User: The target is a UBC core domain-containing protein from Bacteroidales, possibly a single domain of it. The site is a set of strands and nearby loops, and the binder is a 94-residue helical minibinder.

Target sequence: MTYDRYQIELGVLQNSTIKSKQYKFMDMDTPYPYLAVAIQTNSLRCYVVKIDLSDNYPYNIPKVFITSPKPLLTRSGGSMLQASHSMHTLTGENGCVRVCHYGYEDWAPNRITLYQIIIKVRIWLEMYECHLKTGKTLDEFLKGANY

Starting binder: GEEELEKAREALQKFLAENLDVLQLKEAVNVAGRKEEELRKKGGDEEVKQEAIRAFEDLLKKLFPGEEEKVKKHVELFEKFMEALQKLIKEEQQ

This is the structural model for those sequences.
């Protein structure tokens, strides 16, 4: 990610409703930069998310992981580290569940910011909590949420 | 029951979110989650609960050096959460 793009992303976050203590750009002086973000759902549960910036963001779709809780489990206690269309996951890494947020067809480097990714992840987490309550897959809820 | 556990969880999570930055939250939420899982696996064992409370207190002392009041408040909320969890686990064993 270029310095100019970083300044744009930071400006968007600073003008958002997300408090400055709830995100931090990490390791920006290394080959492995990422954004750490705290997200609190309507149930007041806290999640921490890693948006990996190292693979030519914003031109490539960034990997997004739930780093806390680790691991994130299904209602039945099952793994979510496998790719699953119904649970909107991709293959996890280092015990962290990988969120499917923007698809290749919808990704637009010049229009999509990290803030918009955070909002999609927030929606994913709300539907994850619906899964915890009902046992239904995330896909059953996300179709109704225009995800 | 489950309602009491969820209320205690909400109180703890709200207080953590209000007082911790993103990196501190990552660690605190993961420690709390691991201790919850351990207590469930051990059937609500009292010694496991007390060790979890001590471990969480040690973490909070590291996160808030010299801030005894904040540490006490976080530990109190975590203790209430672990007590509610223990109660639920024991009820489910019947």
């Amino acid at each position: 990610m270029t310095y100019d793009r970083y300044q744009i992303e930071l400006g968007v976050l600073q003008n958002s409703t997300i408090k400055s203590k709830q995100y931090k750009f990490m390791d920006m002086d290394t080959p492995y930069p990422y954004l750490a973000v705290a997200i609190q759902t309507n149930s007041l549960r806290c999640y921490v998310v890693k948006i990996d910036l190292s693979d030519n963001y914003p031109y490539n779709i960034p990997k997004v992981f739930i780093t806390s809780p680790k691991p994130l489990l299904t209602r039945s206690g099952g793994s979510m580290l496998q790719a699953s269309h119904s649970m909107h996951t991709l293959t996890g890494e280092n015990g962290c569940v990988r969120v499917c947020h923007y698809g290749y067809e919808d990704w637009a480097p010049n229009r999509i910011t990290l803030y918009q990714i955070i909002i999609k992840v927030r929606i994913w987490l709300e539907m994850y909590e619906c899964h915890l309550k009902t046992g239904k897959t995330l896909d059953e809820f996300l179709k109704g949420a225009n995800y | 029951g489950e309602e009491e556990l969820e209320k205690a969880r909400e109180a703890l999570q709200k207080f953590l979110a209000e007082n911790l930055d993103v990196l501190q939250l990552k660690e605190a939420v993961n420690v709390a989650g691991r201790k919850e899982e351990e207590l469930r696996k051990k059937g609500g064992d009292e010694e496991v609960k007390q060790e979890a409370i001590r471990a969480f207190e040690d973490l909070l002392k590291k996160l808030f050096p010299g801030e005894e009041e904040k540490v006490k408040k976080h530990v109190e909320l975590f203790e209430k959460f672990m007590e509610a969890l223990q109660k639920l686990i024991k009820e489910e064993q019947q």

How do they meet?

Advisor: The binder's helix 1 lies along target L44, R45 and C46. A loop passes target K21, and helix 2 crosses the strands around target A38 and V48 toward S68, P69 and K70. All structures and outcomes here come from computation, not from measurement. Each round mutates the running best, and only improvements carry forward.

User: What does E10Q/L20M do?

Advisor: Binder E10, in helix 1, grazes target S43 and L44, while L20, in the loop, grazes target K21. Predicted binding is improved, and both mutations enter the running best. Q10 hydrogen-bonds to the target's S43 backbone and rests against L44, while M20 stays at the fringe of target K21. An amide can donate a hydrogen bond where a carboxylate cannot, which may help, though this round does not separate the two mutations.

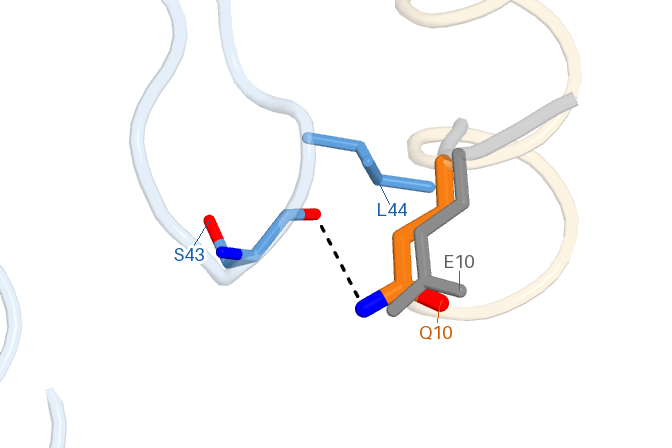
E10Q beside target S43 and L44, with the old side chain gray, the new one orange and target residues blue. Only one of the repeated predictions is pictured each time, with dashes for its possible hydrogen bonds; some don't hold up in repeat predictions, and the text doesn't count them.

User: And R9K/N30D?

Advisor: Binder R9, in helix 1, lies against target R45 despite their like charges. N30, in helix 2, hydrogen-bonds to target S68 and the backbone of T67 and K70. The pair reduces predicted binding and is dropped. K9 keeps the like charge without the packing, and D30 keeps only the S68 bond. Either loss could outweigh the packing gained elsewhere by binder Q13, L23 and L25.

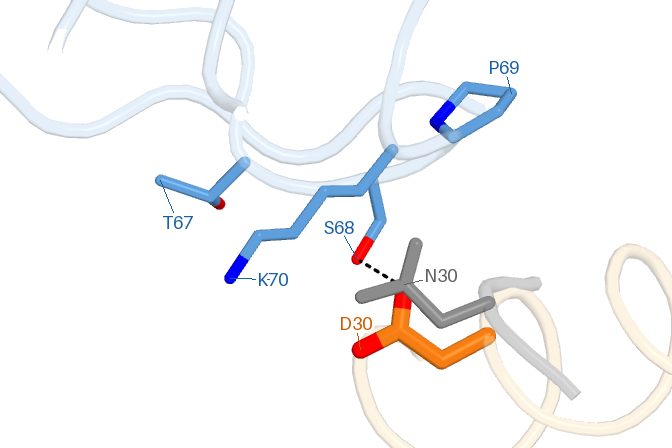
N30D with target T67, S68, P69 and K70.

User: What about D21R/L25A?

Advisor: Binder D21, in the loop, leans on target K21, and L25, in helix 2, lightly touches target A38, C46, V48 and S68. Predicted binding is greatly reduced, so the running best stands. No reliable pose emerges. Arginine may repel the target lysine, or alanine may leave a gap over the strands.

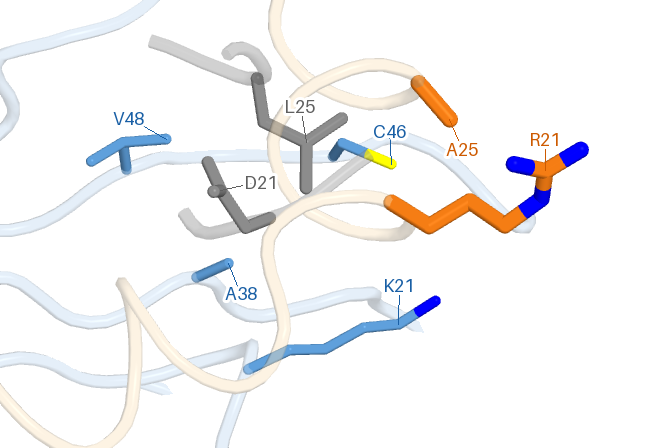
D21R/L25A laid onto the earlier pose, with target K21, A38, C46 and V48.

User: How does E37I/R54K fare?

Advisor: Binder E37, in helix 2, just reaches target L73, and R54, in helix 3, has no lasting target contact. This round improves predicted binding, and both mutations are kept. I37 nestles against target P71 and L73, and binder R34 gains a hydrogen bond to the target's K70 backbone. K54 still makes no lasting contact, so matching isoleucine to a nonpolar patch is the likelier explanation, although neither mutation is tried alone.

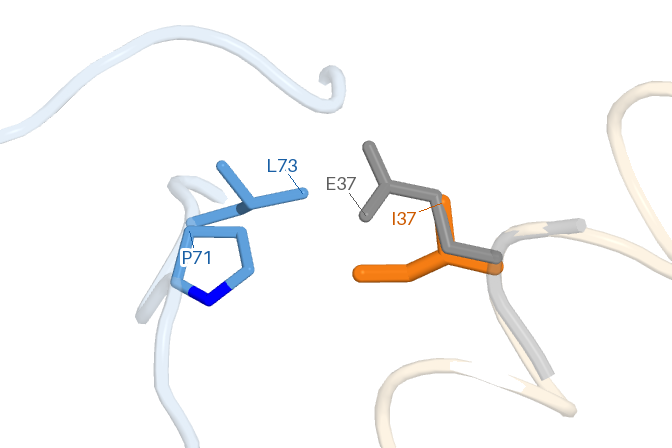
E37I with target P71 and L73.

User: What happens with L25H?

Advisor: In the running best, binder L25 skims target Q22, A38, V48 and S68. Predicted binding is sharply reduced, and leucine stays. The binder adopts a different pose, with H25 touching target A145 and hydrogen-bonding to its backbone. A polar ring probably fits poorly in the largely nonpolar space that leucine occupies.

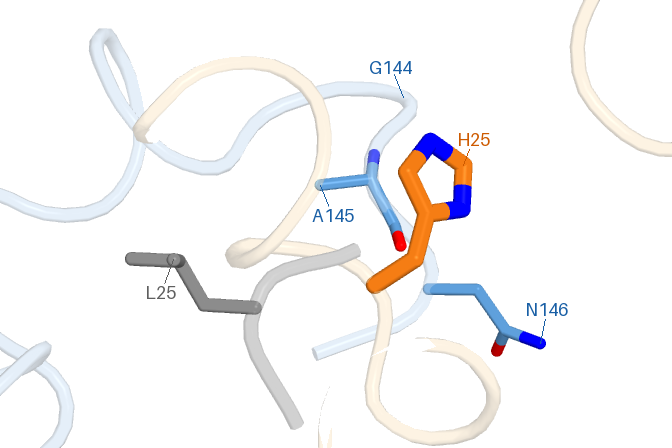
L25H with target G144, A145 and N146, the old binder laid onto the new pose.

User: And D21L/R34W?

Advisor: Binder D21 rests on target K21, while R34, in helix 2, bonds to the backbone of target K70, close to its positive charge. There is a large reduction in predicted binding, and neither mutation is kept. The binder cannot be placed with confidence. Losing a negative charge beside K21 or the bond to K70 could each contribute.

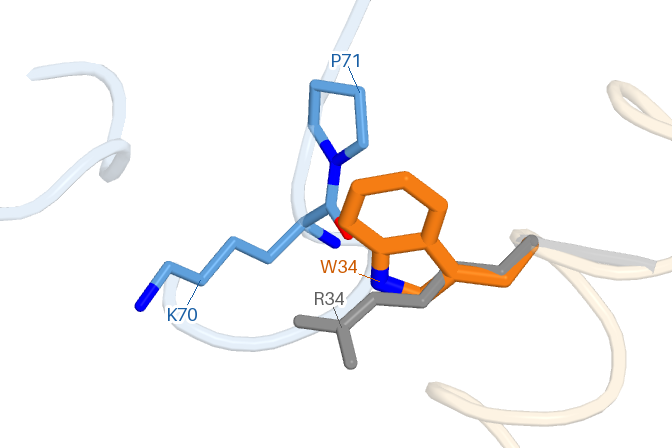
R34W laid onto the earlier pose, with target K70 and P71.

User: What does K26F/R34K give?

Advisor: Binder K26, in helix 2, lies against target V48 and bonds through its own backbone to target S68, while R34 bonds to target K70. Predicted binding is reduced, leaving the running best as it is. F26 retains both contacts and adds target T67, but K34 has no lasting partner. Lysine may be unable to reproduce arginine's backbone bond, though a cost from phenylalanine cannot be excluded.

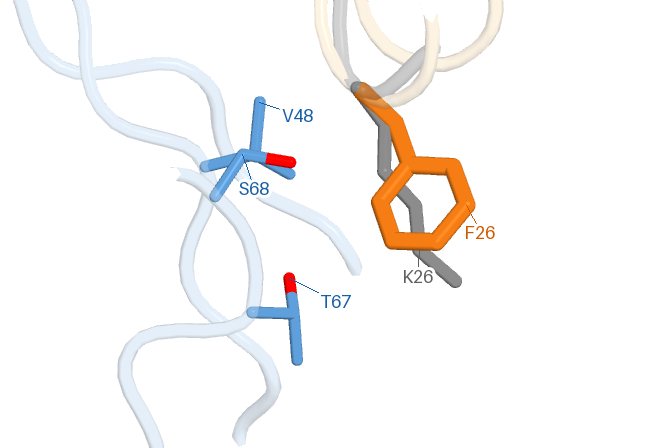
K26F with target V48, T67 and S68.

User: What about L23G?

Advisor: Binder L23, early in helix 2, sits against target M26. The mutation greatly reduces predicted binding and is discarded. G23 makes no lasting contact, the pose shifts, and binder R34 loses its bond to target K70. Glycine removes a hydrophobic contact and probably also loosens the start of the helix.

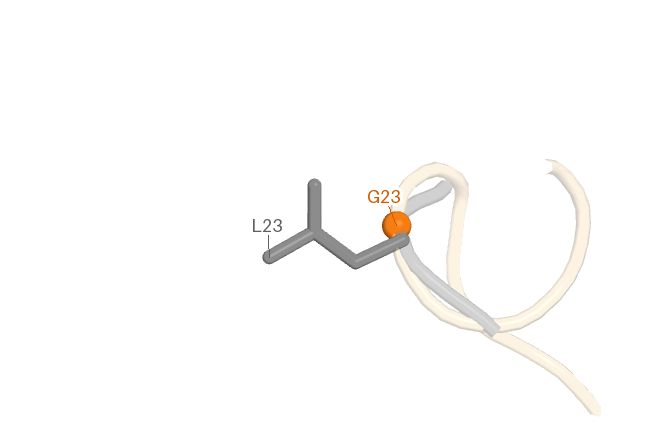
L23G, with the old binder laid onto the new pose.

User: And L25P?

Advisor: Binder L25 has only its light contacts with target Q22, A38, V48 and S68. Predicted binding is strongly reduced, so leucine remains. There is no dependable pose to inspect. Proline may distort the helix, but since histidine also fares badly, leucine's size and nonpolar shape probably matter more than its contacts suggest.

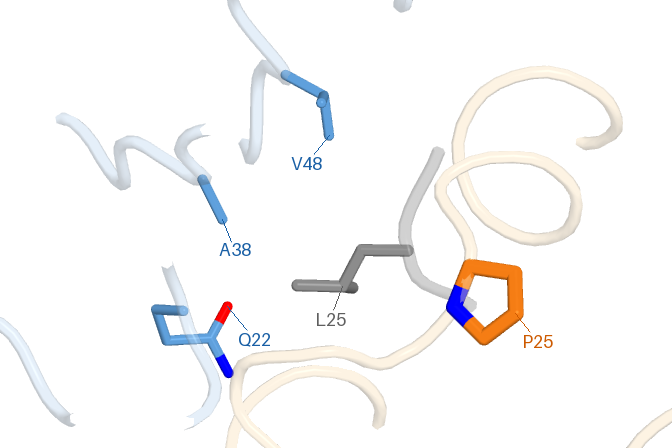
L25P laid onto the earlier pose, with target Q22, A38 and V48.

User: How does M20Y/V29Y do?

Advisor: Binder M20 bonds through its backbone to target Q22, and V29, in helix 2, fits against target S68 and P69. Together the mutations reduce predicted binding by a wide margin, and both are dropped. The pose is too uncertain to show contacts. Tyrosine may be too bulky for valine's space, but the loop mutation could also be responsible.

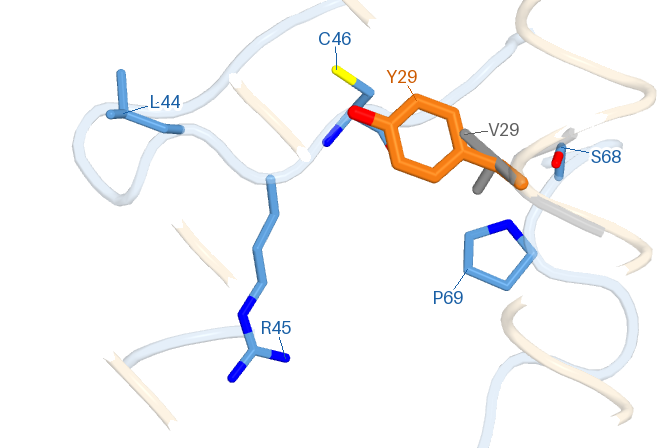
V29Y laid onto the earlier pose, with target L44, R45, C46, S68 and P69.

User: What comes of V22Y/R34D?

Advisor: Binder V22 opens helix 2, sharing a backbone hydrogen bond with target K21 and tucking against target Q22, Y23, A36, V37 and A38. Binder R34 holds the target's K70 backbone. Predicted binding is greatly reduced, and the running best holds. Without a trustworthy pose the cause is uncertain: tyrosine may overfill valine's niche, and aspartate is unlikely to replace arginine's bond, even though its charge complements K70.

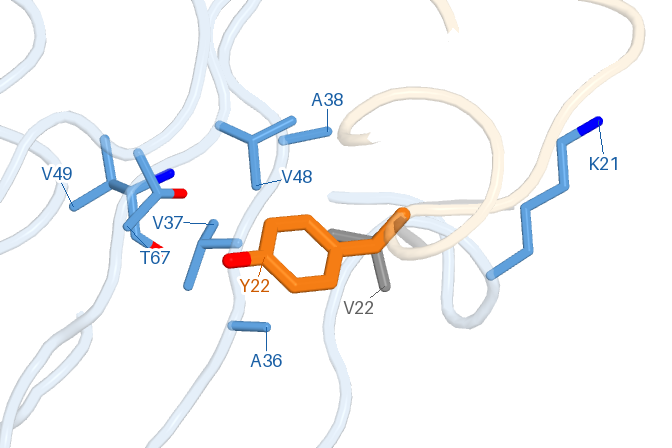
V22Y laid onto the earlier pose, with target K21, A36, V37, A38 and V48.

User: And K26Y?

Advisor: Binder K26 touches target V48, with its backbone bonded to target S68. The result is a large reduction in predicted binding, so lysine stays. The pose changes, putting Y26 against target I119, R122 and I123. Phenylalanine keeps the original contacts in K26F/R34K, so bulk alone is a poor explanation; the added hydroxyl may be hard to accommodate.

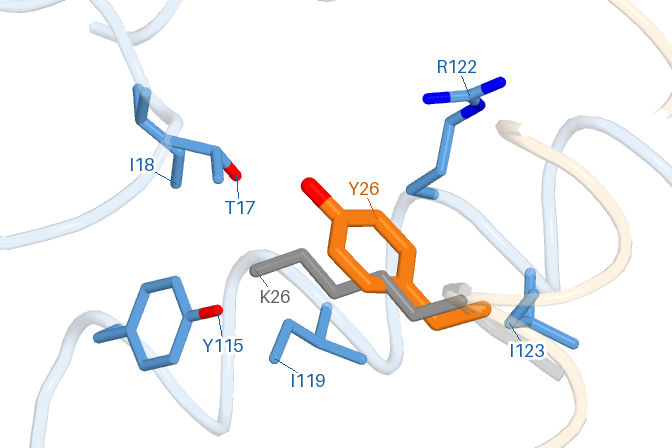
K26Y with target residues including I119, R122 and I123, the old binder laid onto the new pose.

User: What does Q10T do?

Advisor: Binder Q10 bonds to the target's S43 backbone and lies against L44. Predicted binding is reduced, and glutamine is retained. T10 still touches L44 but loses the hydrogen bond, probably because it is too short. This supports a role for glutamine's reach in the first round.

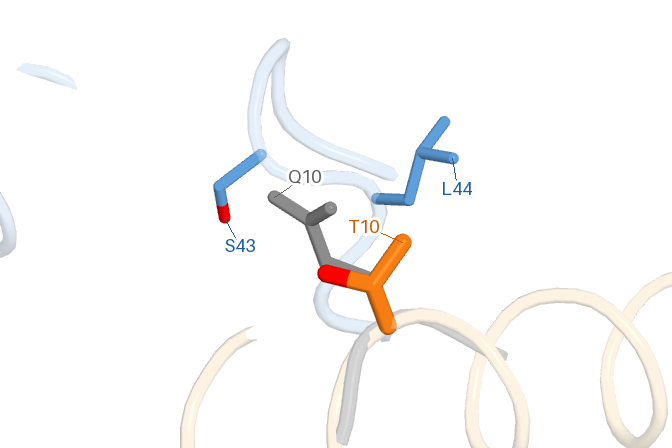
Q10T with target S43 and L44.

User: What about A17L/E18K?

Advisor: Both sit late in helix 1. Binder A17 brushes target K21, Q22, Q40 and C46, and the E18 backbone bonds to target K21. Predicted binding is essentially unchanged, so the pair is not carried forward. L17 now presses on target Q22, Q40 and C46, and K18 keeps the backbone bond, but binder K14 loses contact with target L44. The gain and loss may cancel.

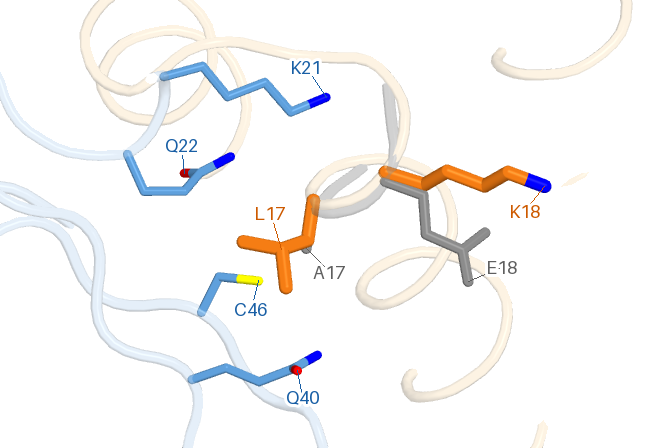
A17L/E18K with target K21, Q22, Q40 and C46.

User: And A17W?

Advisor: Binder A17 again offers only a methyl group to target K21, Q22, Q40 and C46. Tryptophan improves predicted binding and joins the running best. W17 covers target Q22, A38, I39, Q40 and C46 and hydrogen-bonds to Q40, while binder L25 settles against target C46. The broad indole ring likely fills space that alanine leaves open, adding a polar contact that leucine's side chain cannot make.

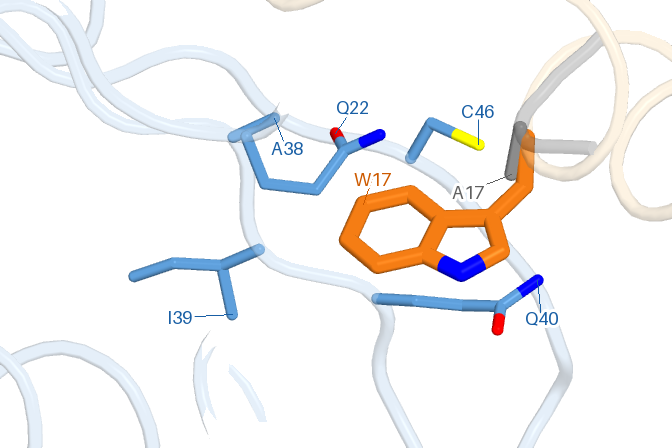
A17W with target Q22, A38, I39, Q40 and C46.

User: How does Q13M/V29A fare?

Advisor: Binder Q13, in helix 1, lies along target R45 and bonds to the C46 backbone. Binder V29 touches target C46, S68 and P69. With this pair predicted binding is reduced, and neither is kept. M13 contacts R45 and C46 without the hydrogen bond, and A29 only grazes C46 and S68. Binder N30 gains contacts with target S68 and P69, while binder K14 leaves target L44. The missing bond or the thinner packing could explain the result.

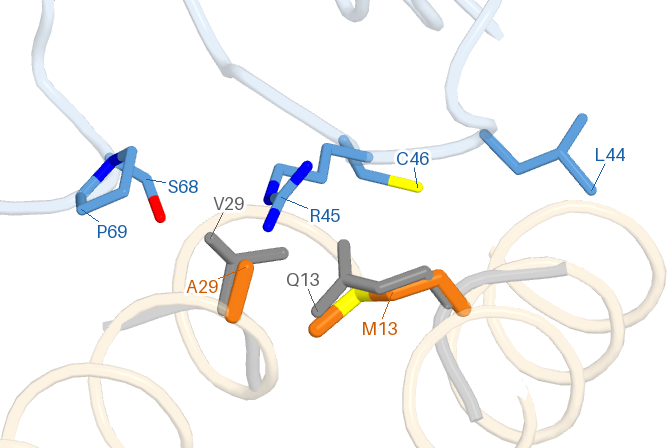
Q13M/V29A with target L44, R45, C46, S68 and P69.

User: What happens with W17Q/K26D?

Advisor: Binder W17 spans the patch around target Q40, and K26 contacts target V48 and S68. Predicted binding is sharply reduced, and both mutations are dropped. The pose shifts, neither new residue holds a target contact, and binder N30 loses its bonds to target T67 and S68. Both replacements offer less nonpolar surface, which may unseat the helices, but their shares cannot be separated.

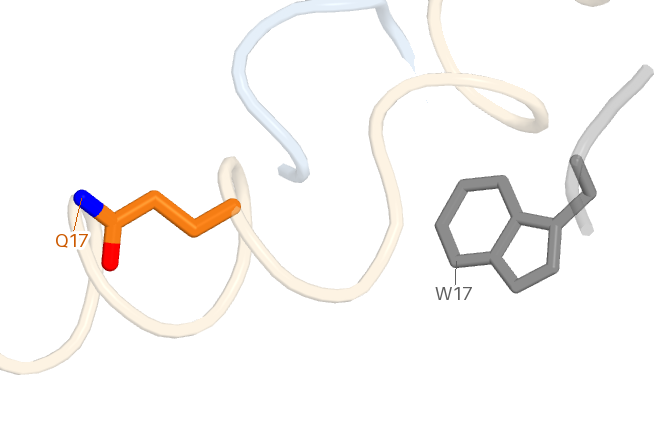
W17Q, with the old binder laid onto the new pose.

User: Which design is best overall?

Advisor: The one carrying E10Q/A17W/L20M/E37I/R54K. Its predicted binding is greatly improved over the start, and its interface is modelled with confidence.

Final binder: GEEELEKARQALQKFLWENMDVLQLKEAVNVAGRKEIELRKKGGDEEVKQEAIKAFEDLLKKLFPGEEEKVKKHVELFEKFMEALQKLIKEEQQ

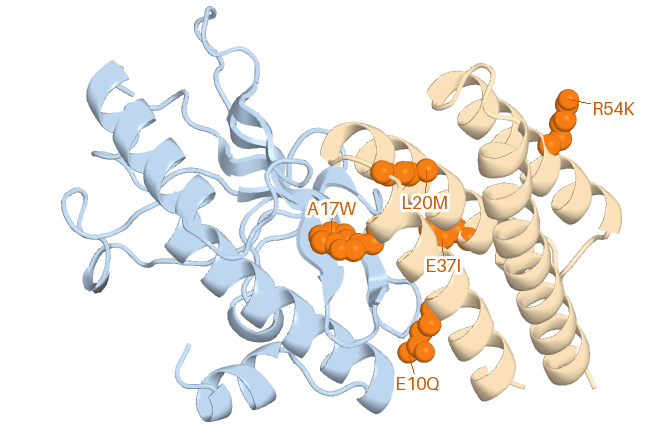
The whole final complex, with the target pale blue, the binder pale orange and side chains that differ from the start as orange spheres.

User: What does this target want from a binder?

Advisor: On helix 1, the predictions favor a large aromatic at 17, with tryptophan covering target A38, Q40 and C46. They favor glutamine at 10, and less certainly at 13, to reach the target backbone at S43 and C46. Binder E6 forms a salt bridge with target R45, though no round probes it.

On helix 2, they favor fitted aliphatic side chains: leucine at 23 against target M26 and at 25 over the strands. Paired mutations also point to compact valines at 22 and 29, and isoleucine at 37 against target P71 and L73. The preferred polar residues are lysine at 26, lying along target V48, and, again on paired evidence, asparagine at 30 and arginine at 34 for the target backbone around K70, with aspartate at loop position 21 beside target K21.

The predictions disfavor glycine at binder position 23, histidine or proline at 25, and tyrosine at 26, and possibly at 22 and 29 too. They also weigh against swaps, even conservative ones, that give up a hydrogen bond to the target's backbone.